# Editing a minibinder against a HEPN domain-containing protein

The target was a HEPN domain-containing protein, or possibly one domain of it, and the binder was a 65-residue miniprotein.

Target sequence: MIEFEESVSTPESWFRQSWEMYEASKALYEVFSDREPIQSEHDNYRRVGAMKGAMLLLGLSAENALKGAFVFQSKPDLSKDRLDPKHFHKIAHDLSDVARKLDLDLTESQRDLLERLTIFVQWASKYQAPLRKSEHEKASGKMKLVYPSDYELVEDLISDLRNNSGFDETYGWPYKS

Starting binder: LEGYKVKDIQVFPLAPVDGKPNYLVSLLYVDIDDPDNEEMYLVVVDLNVVEAELEAFRKEKEEAQ

This is the structural model for those sequences.
Amino acid sequence: MIEFEESVSTPESWFRQSWEMYEASKALYEVFSDREPIQSEHDNYRRVGAMKGAMLLLGLSAENALKGAFVFQSKPDLSKDRLDPKHFHKIAHDLSDVARKLDLDLTESQRDLLERLTIFVQWASKYQAPLRKSEHEKASGKMKLVYPSDYELVEDLISDLRNNSGFDETYGWPYKS
Amino acid sequence: LEGYKVKDIQVFPLAPVDGKPNYLVSLLYVDIDDPDNEEMYLVVVDLNVVEAELEAFRKEKEEAQ
Repeated sequence: MIEFEESVSTPESWFRQSWEMYEASKALYEVFSDREPIQSEHDNYRRVGAMKGAMLLLGLSAENALKGAFVFQSKPDLSKDRLDPKHFHKIAHDLSDVARKLDLDLTESQRDLLERLTIFVQWASKYQAPLRKSEHEKASGKMKLVYPSDYELVEDLISDLRNNSGFDETYGWPYKS
Repeated sequence: LEGYKVKDIQVFPLAPVDGKPNYLVSLLYVDIDDPDNEEMYLVVVDLNVVEAELEAFRKEKEEAQ
């Protein structure tokens, strides 16, 4: 009970998860980016699956950083012994909505990145199609990733959000007592 | 991309969409002025976004034969 409430209300926990997802995404991208020719049907599955996994985990990395910044600004209501996802966003995994609720002054590149990552996390990295045709149409032209630039943008996003969520680059996270 | 050229392409077949072939495509771009100094990969799940780059790459390979 206390451990749950401390975990979900502590920005450090969210940013730790964010960096772990970021590094896992890079590891899967390395599996994908092996330039050897595709040798078999299962080689194709492995490479495509690794890329989809990398896209998903990069999106989850950004999501955890945004949510870490959000819990720093606005403590969730835990009176029912659960975390209500509506605290962060109206629609599940809508990263642009979390950024809007944070009142972030995003560049066009950051807005584009969050829109693309939202699509990956909601469905495009998990399924071959979304539940609704309108979601599929919204994704037109957005199902892409640029390496290394998108990884650099996410890394900068995590660092910037972390530095505004109680982290100090010299002294680290505040001491807990 | 301005200032870059496609050096290599990898193509990964996906399930067809509306009876049309569908692919995940990885394009390796290099800086025209310094091809050893900067590499960039564009990974795209929508073939129509990169059709011009694919055609230019095919023509370059045919000329090498």

The target's site combined a helical surface, including Phe32, Val48 and Met51, with a loop bearing Arg35 and an extended stretch from Met143 to Tyr147. The binder's third strand paired with that stretch, while its first two strands lay against the helices and loop.

All structures and binding outcomes here were computer predictions, not measurements. Each round made one edit to the best design so far, called the reference.

## Round 1: D46I

The model predicted that D46I greatly strengthened the interface, and the variant became the reference. On the binder's third strand, Asp46 had grazed target Ser140 and Gly141, whereas Ile46 grazed Met143 and Lys144. The binder shifted: its Val43 now made a backbone hydrogen bond with target Tyr147, its Val44 packed against Val146, and its Val45 against Phe32. Isoleucine suits strands, and the gain probably came from this realigned pairing more than from its own contacts.

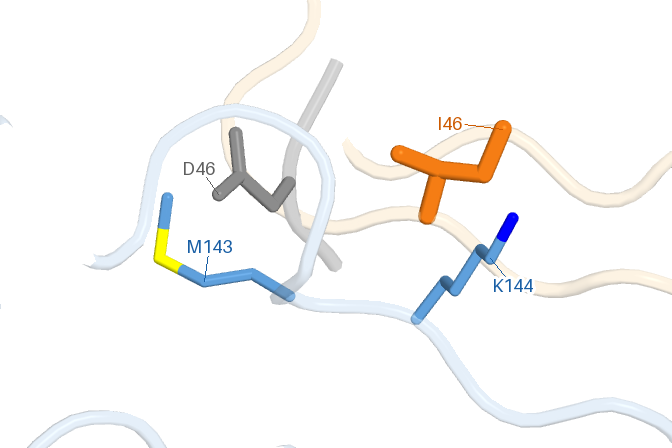
D46I near target Met143 and Lys144, with the old binder overlaid on the new pose, the old side chain gray, the new orange and target residues blue. In every panel, a dashed line is a polar contact in that particular model; the description keeps to bonds found in a majority of the models.

## Round 2: L47N

Relative to the reference, L47N made the predicted interaction much weaker. Binder Leu47 had packed against target Ala124 and Met143 and bonded to the latter's backbone. Asn47 instead hydrogen-bonded to target His136, and the binder moved, losing the three contacts gained in round 1. The leucine had likely been a hydrophobic anchor.

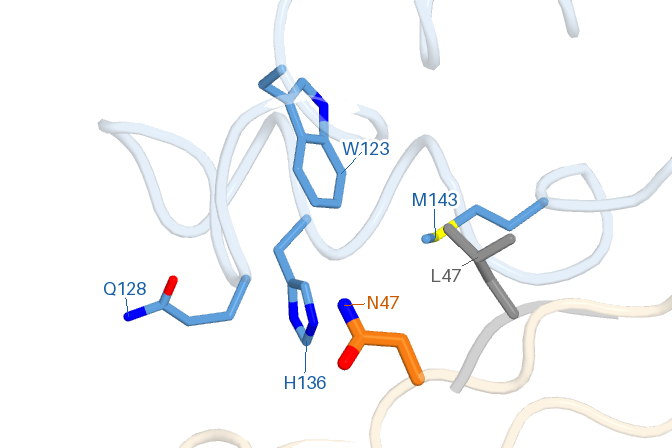
L47N with target Trp123, Gln128, His136 and Met143, the old binder overlaid on the new pose.

## Round 3: L42V

Between the reference and the L42V variant, the reference was by far the better predicted binder. Third-strand Leu42 had only brushed target residues 146 to 149. Val42 took over the backbone bond to target Tyr147 from binder Val43, suggesting that the strands had slipped into a poorer alignment.

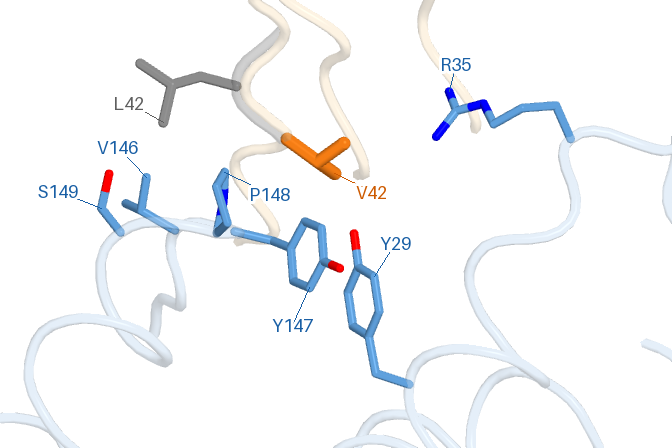
L42V with target Tyr29, Arg35 and Val146 through Ser149.

## Round 4: I46E

The I46E variant's modelled binding fell far below the reference's. Binder Glu46 reached target Ser140 and Met143 and hydrogen-bonded to the Gly141 backbone, but the pose changed and the round 1 gains vanished. Like the original aspartate, an acidic residue here seemed to favor the earlier pairing.

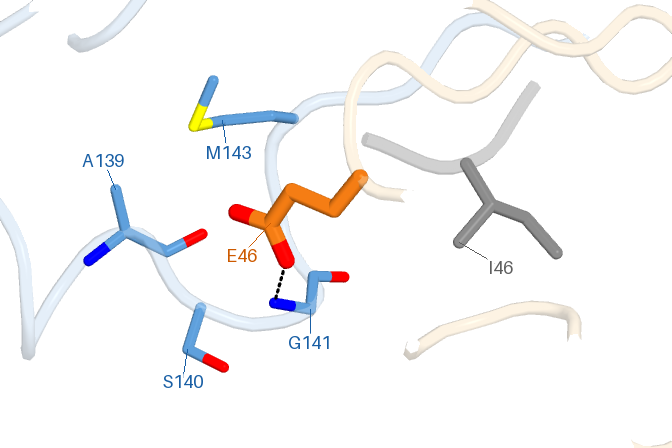
I46E with target Ala139, Ser140, Gly141 and Met143, the old binder overlaid on the new pose.

## Round 5: L42R

L42R was flagged as probably much looser than the reference. Unlike the leucine, binder Arg42 packed against and hydrogen-bonded to target Tyr29. However, it also displaced Val43 as the backbone partner of target Tyr147, and the binder's Phe12 and Pro13 lost contacts with target Arg47 and Asn44. As with valine, slippage was the likely cost.

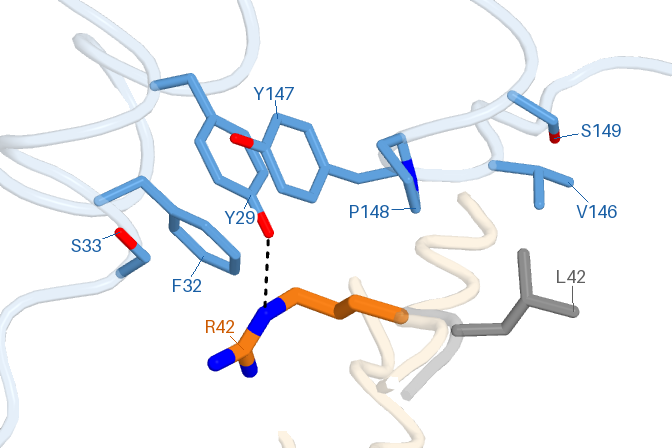
L42R with target Tyr29, Phe32, Ser33 and Val146 through Ser149.

## Round 6: V45F

With V45F in place, the binder was predicted to underperform the reference badly. Its Val45 had nestled against target Phe32, Met51 and Met55, with a backbone bond to Leu145. Phe45 kept Met51 but otherwise met Lys52, Phe120 and Met143, and the flanking backbone bonds from binder Val43 and Leu47 broke. The ring was apparently too large for the valine's seat.

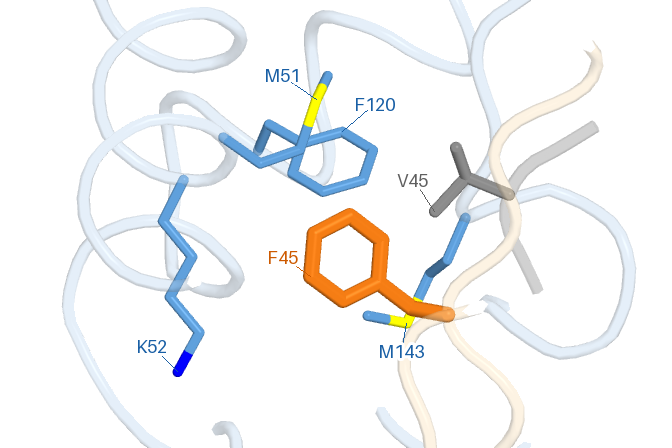
V45F with target Met51, Lys52, Phe120 and Met143, the old binder overlaid on the new pose.

## Round 7: V43S

The model indicated that V43S severely weakened the interface. Binder Val43 had supplied the backbone bond to target Tyr147, and with serine no reliable pose emerged. Serine has the same backbone groups, so valine's greater strand preference or hydrophobicity may have mattered.

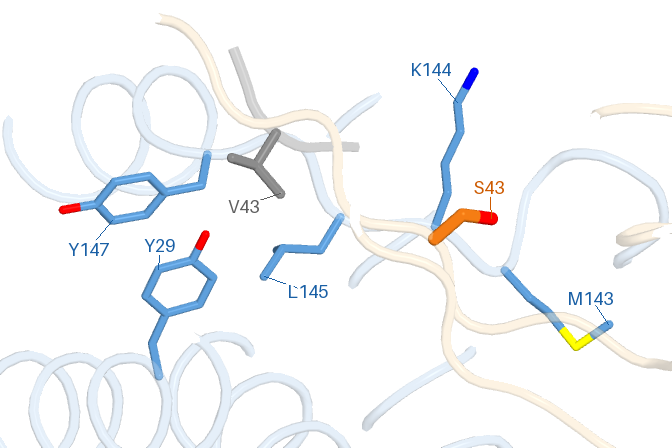
V43S overlaid on the earlier design's pose, with target Tyr29, Met143, Lys144, Leu145 and Tyr147.

## Round 8: I46T

Compared with the reference, I46T made the computed interaction far weaker, and the binder could not be placed with confidence. Ile46's light contacts with target Met143 and Lys144 did not explain so large a loss. Threonine is branched like isoleucine but smaller and polar, suggesting that branching alone was insufficient.

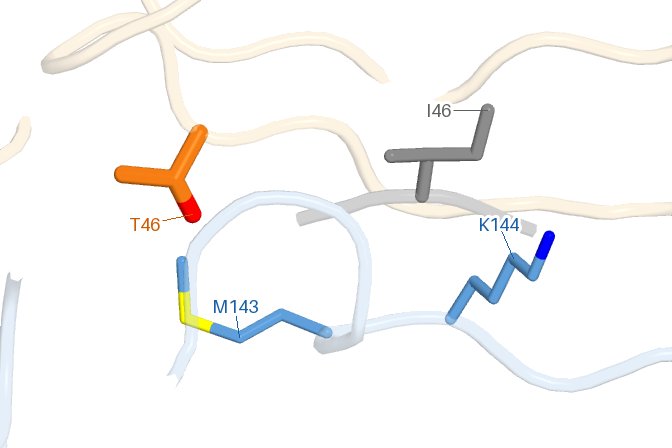
I46T overlaid on the earlier design's pose, with target Met143 and Lys144.

## Round 9: L14W

Set against the L14W variant, the reference was predicted to bind much better. Leu14, in a binder loop, had rested on target Val48. Trp14 added Lys52 and Met143, but the binder shifted, losing its backbone bonds to target Asn44 and Tyr147. The extra bulk probably pushed it out of position.

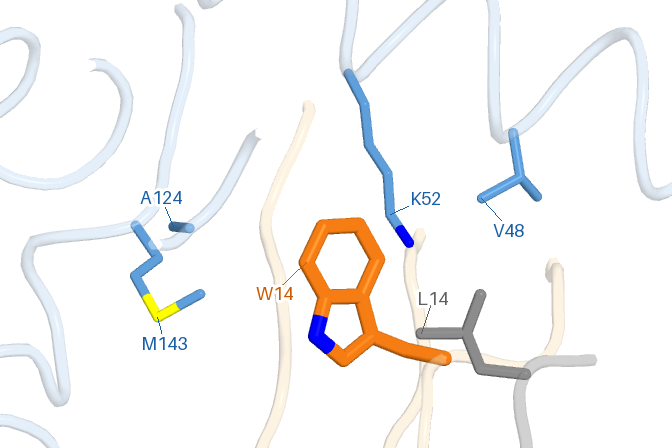
L14W with target Val48, Lys52, Ala124 and Met143.

## Round 10: I46W

The I46W variant's predicted binding trailed the reference's, though less than with glutamate or threonine. Binder Trp46 packed against target Lys52, Ala124 and Met143, more extensively than isoleucine had, and the pose held. Hydrophobic character seemed to preserve the pairing, but the contacts did not reveal why tryptophan fell short.

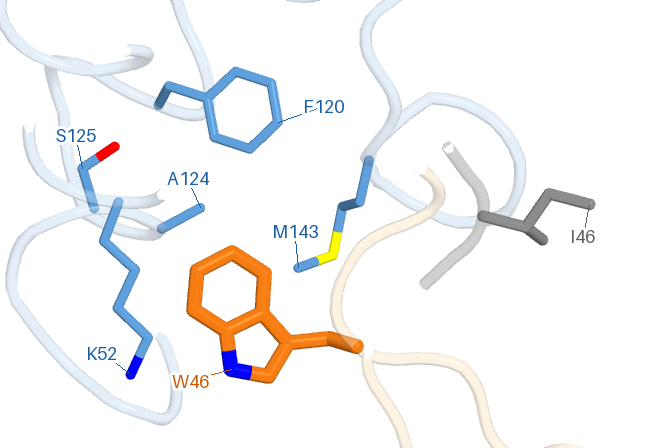
I46W with target Lys52, Phe120, Ala124, Ser125 and Met143, the old binder overlaid on the new pose.

## Round 11: Q10L

Q10L came out as probably tighter than the reference, and was carried forward alongside D46I. In the reference, first-strand Gln10 had merely skimmed target Asp34, Glu36 and Arg47. Leu10 packed against target Arg35, while binder Ser26 gained a hydrogen bond to that arginine and binder Tyr41 settled against Tyr147. Arginine's hydrocarbon stem plausibly offered leucine a nonpolar surface.

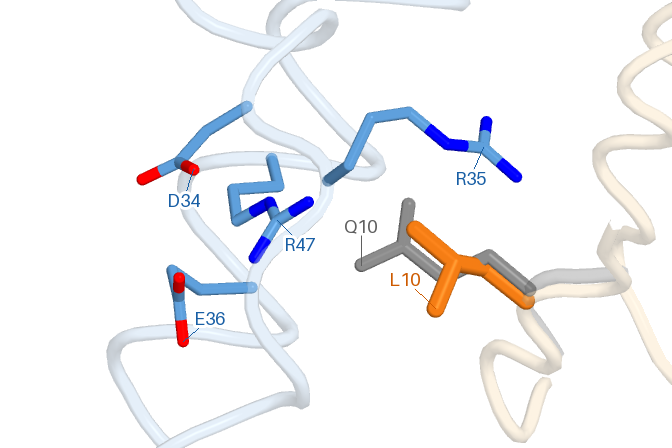
Q10L with target Asp34, Arg35, Glu36 and Arg47.

## Round 12: L42E

Carrying L42E, the binder appeared in the model to match the new reference, which was retained. Binder Glu42 packed against target Val146, as Leu42 now did, and added a hydrogen bond to Ser149. Unlike valine and arginine in the previous reference, it left the pose intact. Keeping the alignment seemed more important here than hydrophobicity.

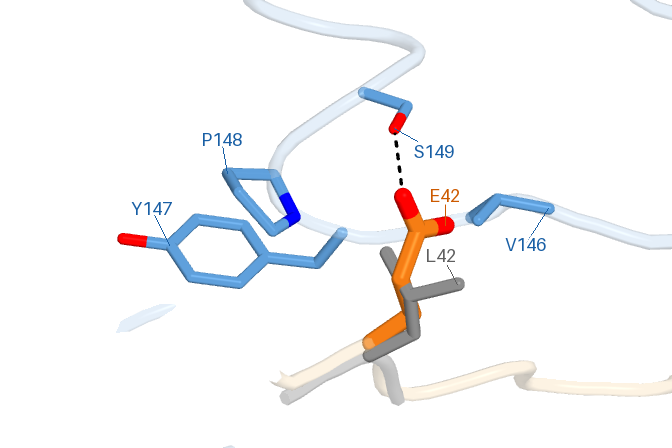
L42E with target Val146, Tyr147, Pro148 and Ser149.

## Round 13: L24F

According to the model, L24F weakened the interface. On the binder's second strand, Leu24 had packed against target Phe32 and Met51. Phe24 kept Met51 but traded Phe32 for Val48, suggesting that the flat ring fitted this hydrophobic patch less well.

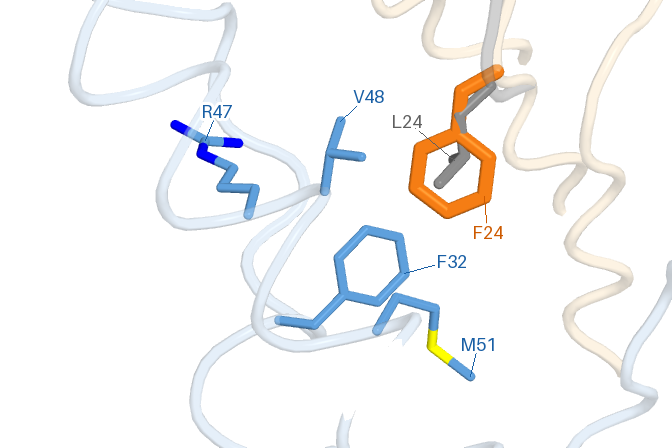
L24F with target Phe32, Arg47, Val48 and Met51.

## Round 14: V43N

Relative to the reference, V43N left the predicted interaction much weaker. No trustworthy pose was found once asparagine replaced the binder valine that paired with target Tyr147. Like serine, asparagine is polar and less suited to strands, supporting the same explanation.

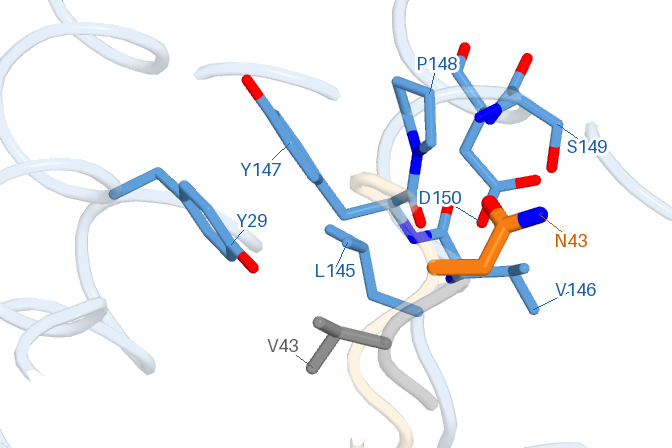
V43N overlaid on the earlier design's pose, with target Tyr29 and Leu145 through Asp150.

## Round 15: N48S

Of the reference and the N48S variant, the reference was by far the better modelled binder. Asn48, late in the binder's third strand, had packed against target Met143, whereas the serine variant had no dependable pose. The shorter side chain may have lost that support, though this contact alone hardly explained the drop.

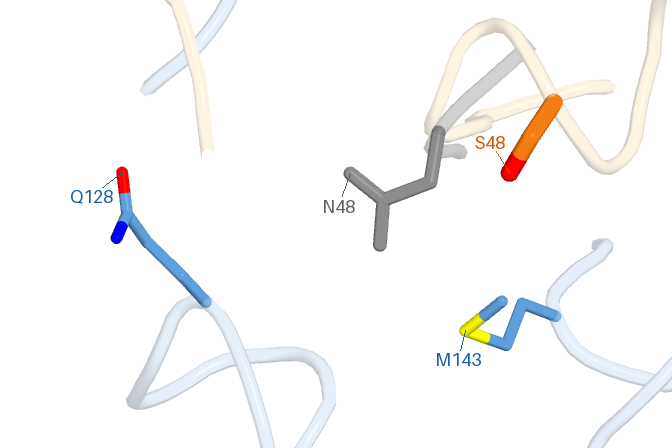
N48S overlaid on the earlier design's pose, with target Gln128 and Met143.

## What this target wants

The best design was D46I+Q10L, confidently modelled and predicted to bind far better than the start.

Final binder: LEGYKVKDILVFPLAPVDGKPNYLVSLLYVDIDDPDNEEMYLVVVILNVVEAELEAFRKEKEEAQ

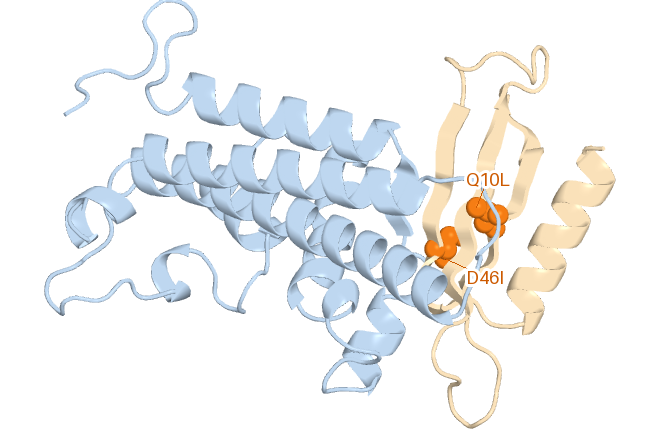
The final complex, with the target pale blue, the binder pale orange and the side chains changed from the start as orange spheres.

The predictions favored a precisely aligned strand, with binder Val43, Val45 and Leu47 making backbone bonds to target Tyr147, Leu145 and Met143. They preferred valine at binder positions 43 and 45, a medium hydrophobic side chain at 46 and 47, and asparagine over serine at 48. Position 42 accepted leucine or glutamate.

Beside the strand, they favored binder leucines at 10, 14 and 24, against target Arg35, Val48 and the Phe32/Met51 patch respectively. Binder Phe12's packing on the helices and Asp8's salt bridge to target Arg35 persisted but were never tested by an edit.

The predictions argued against polar residues at binder positions 43, 46 and 47, aromatic bulk at 14, 24, 45 and 46, and valine or arginine at 42. New contacts never compensated for losing the favored strand alignment.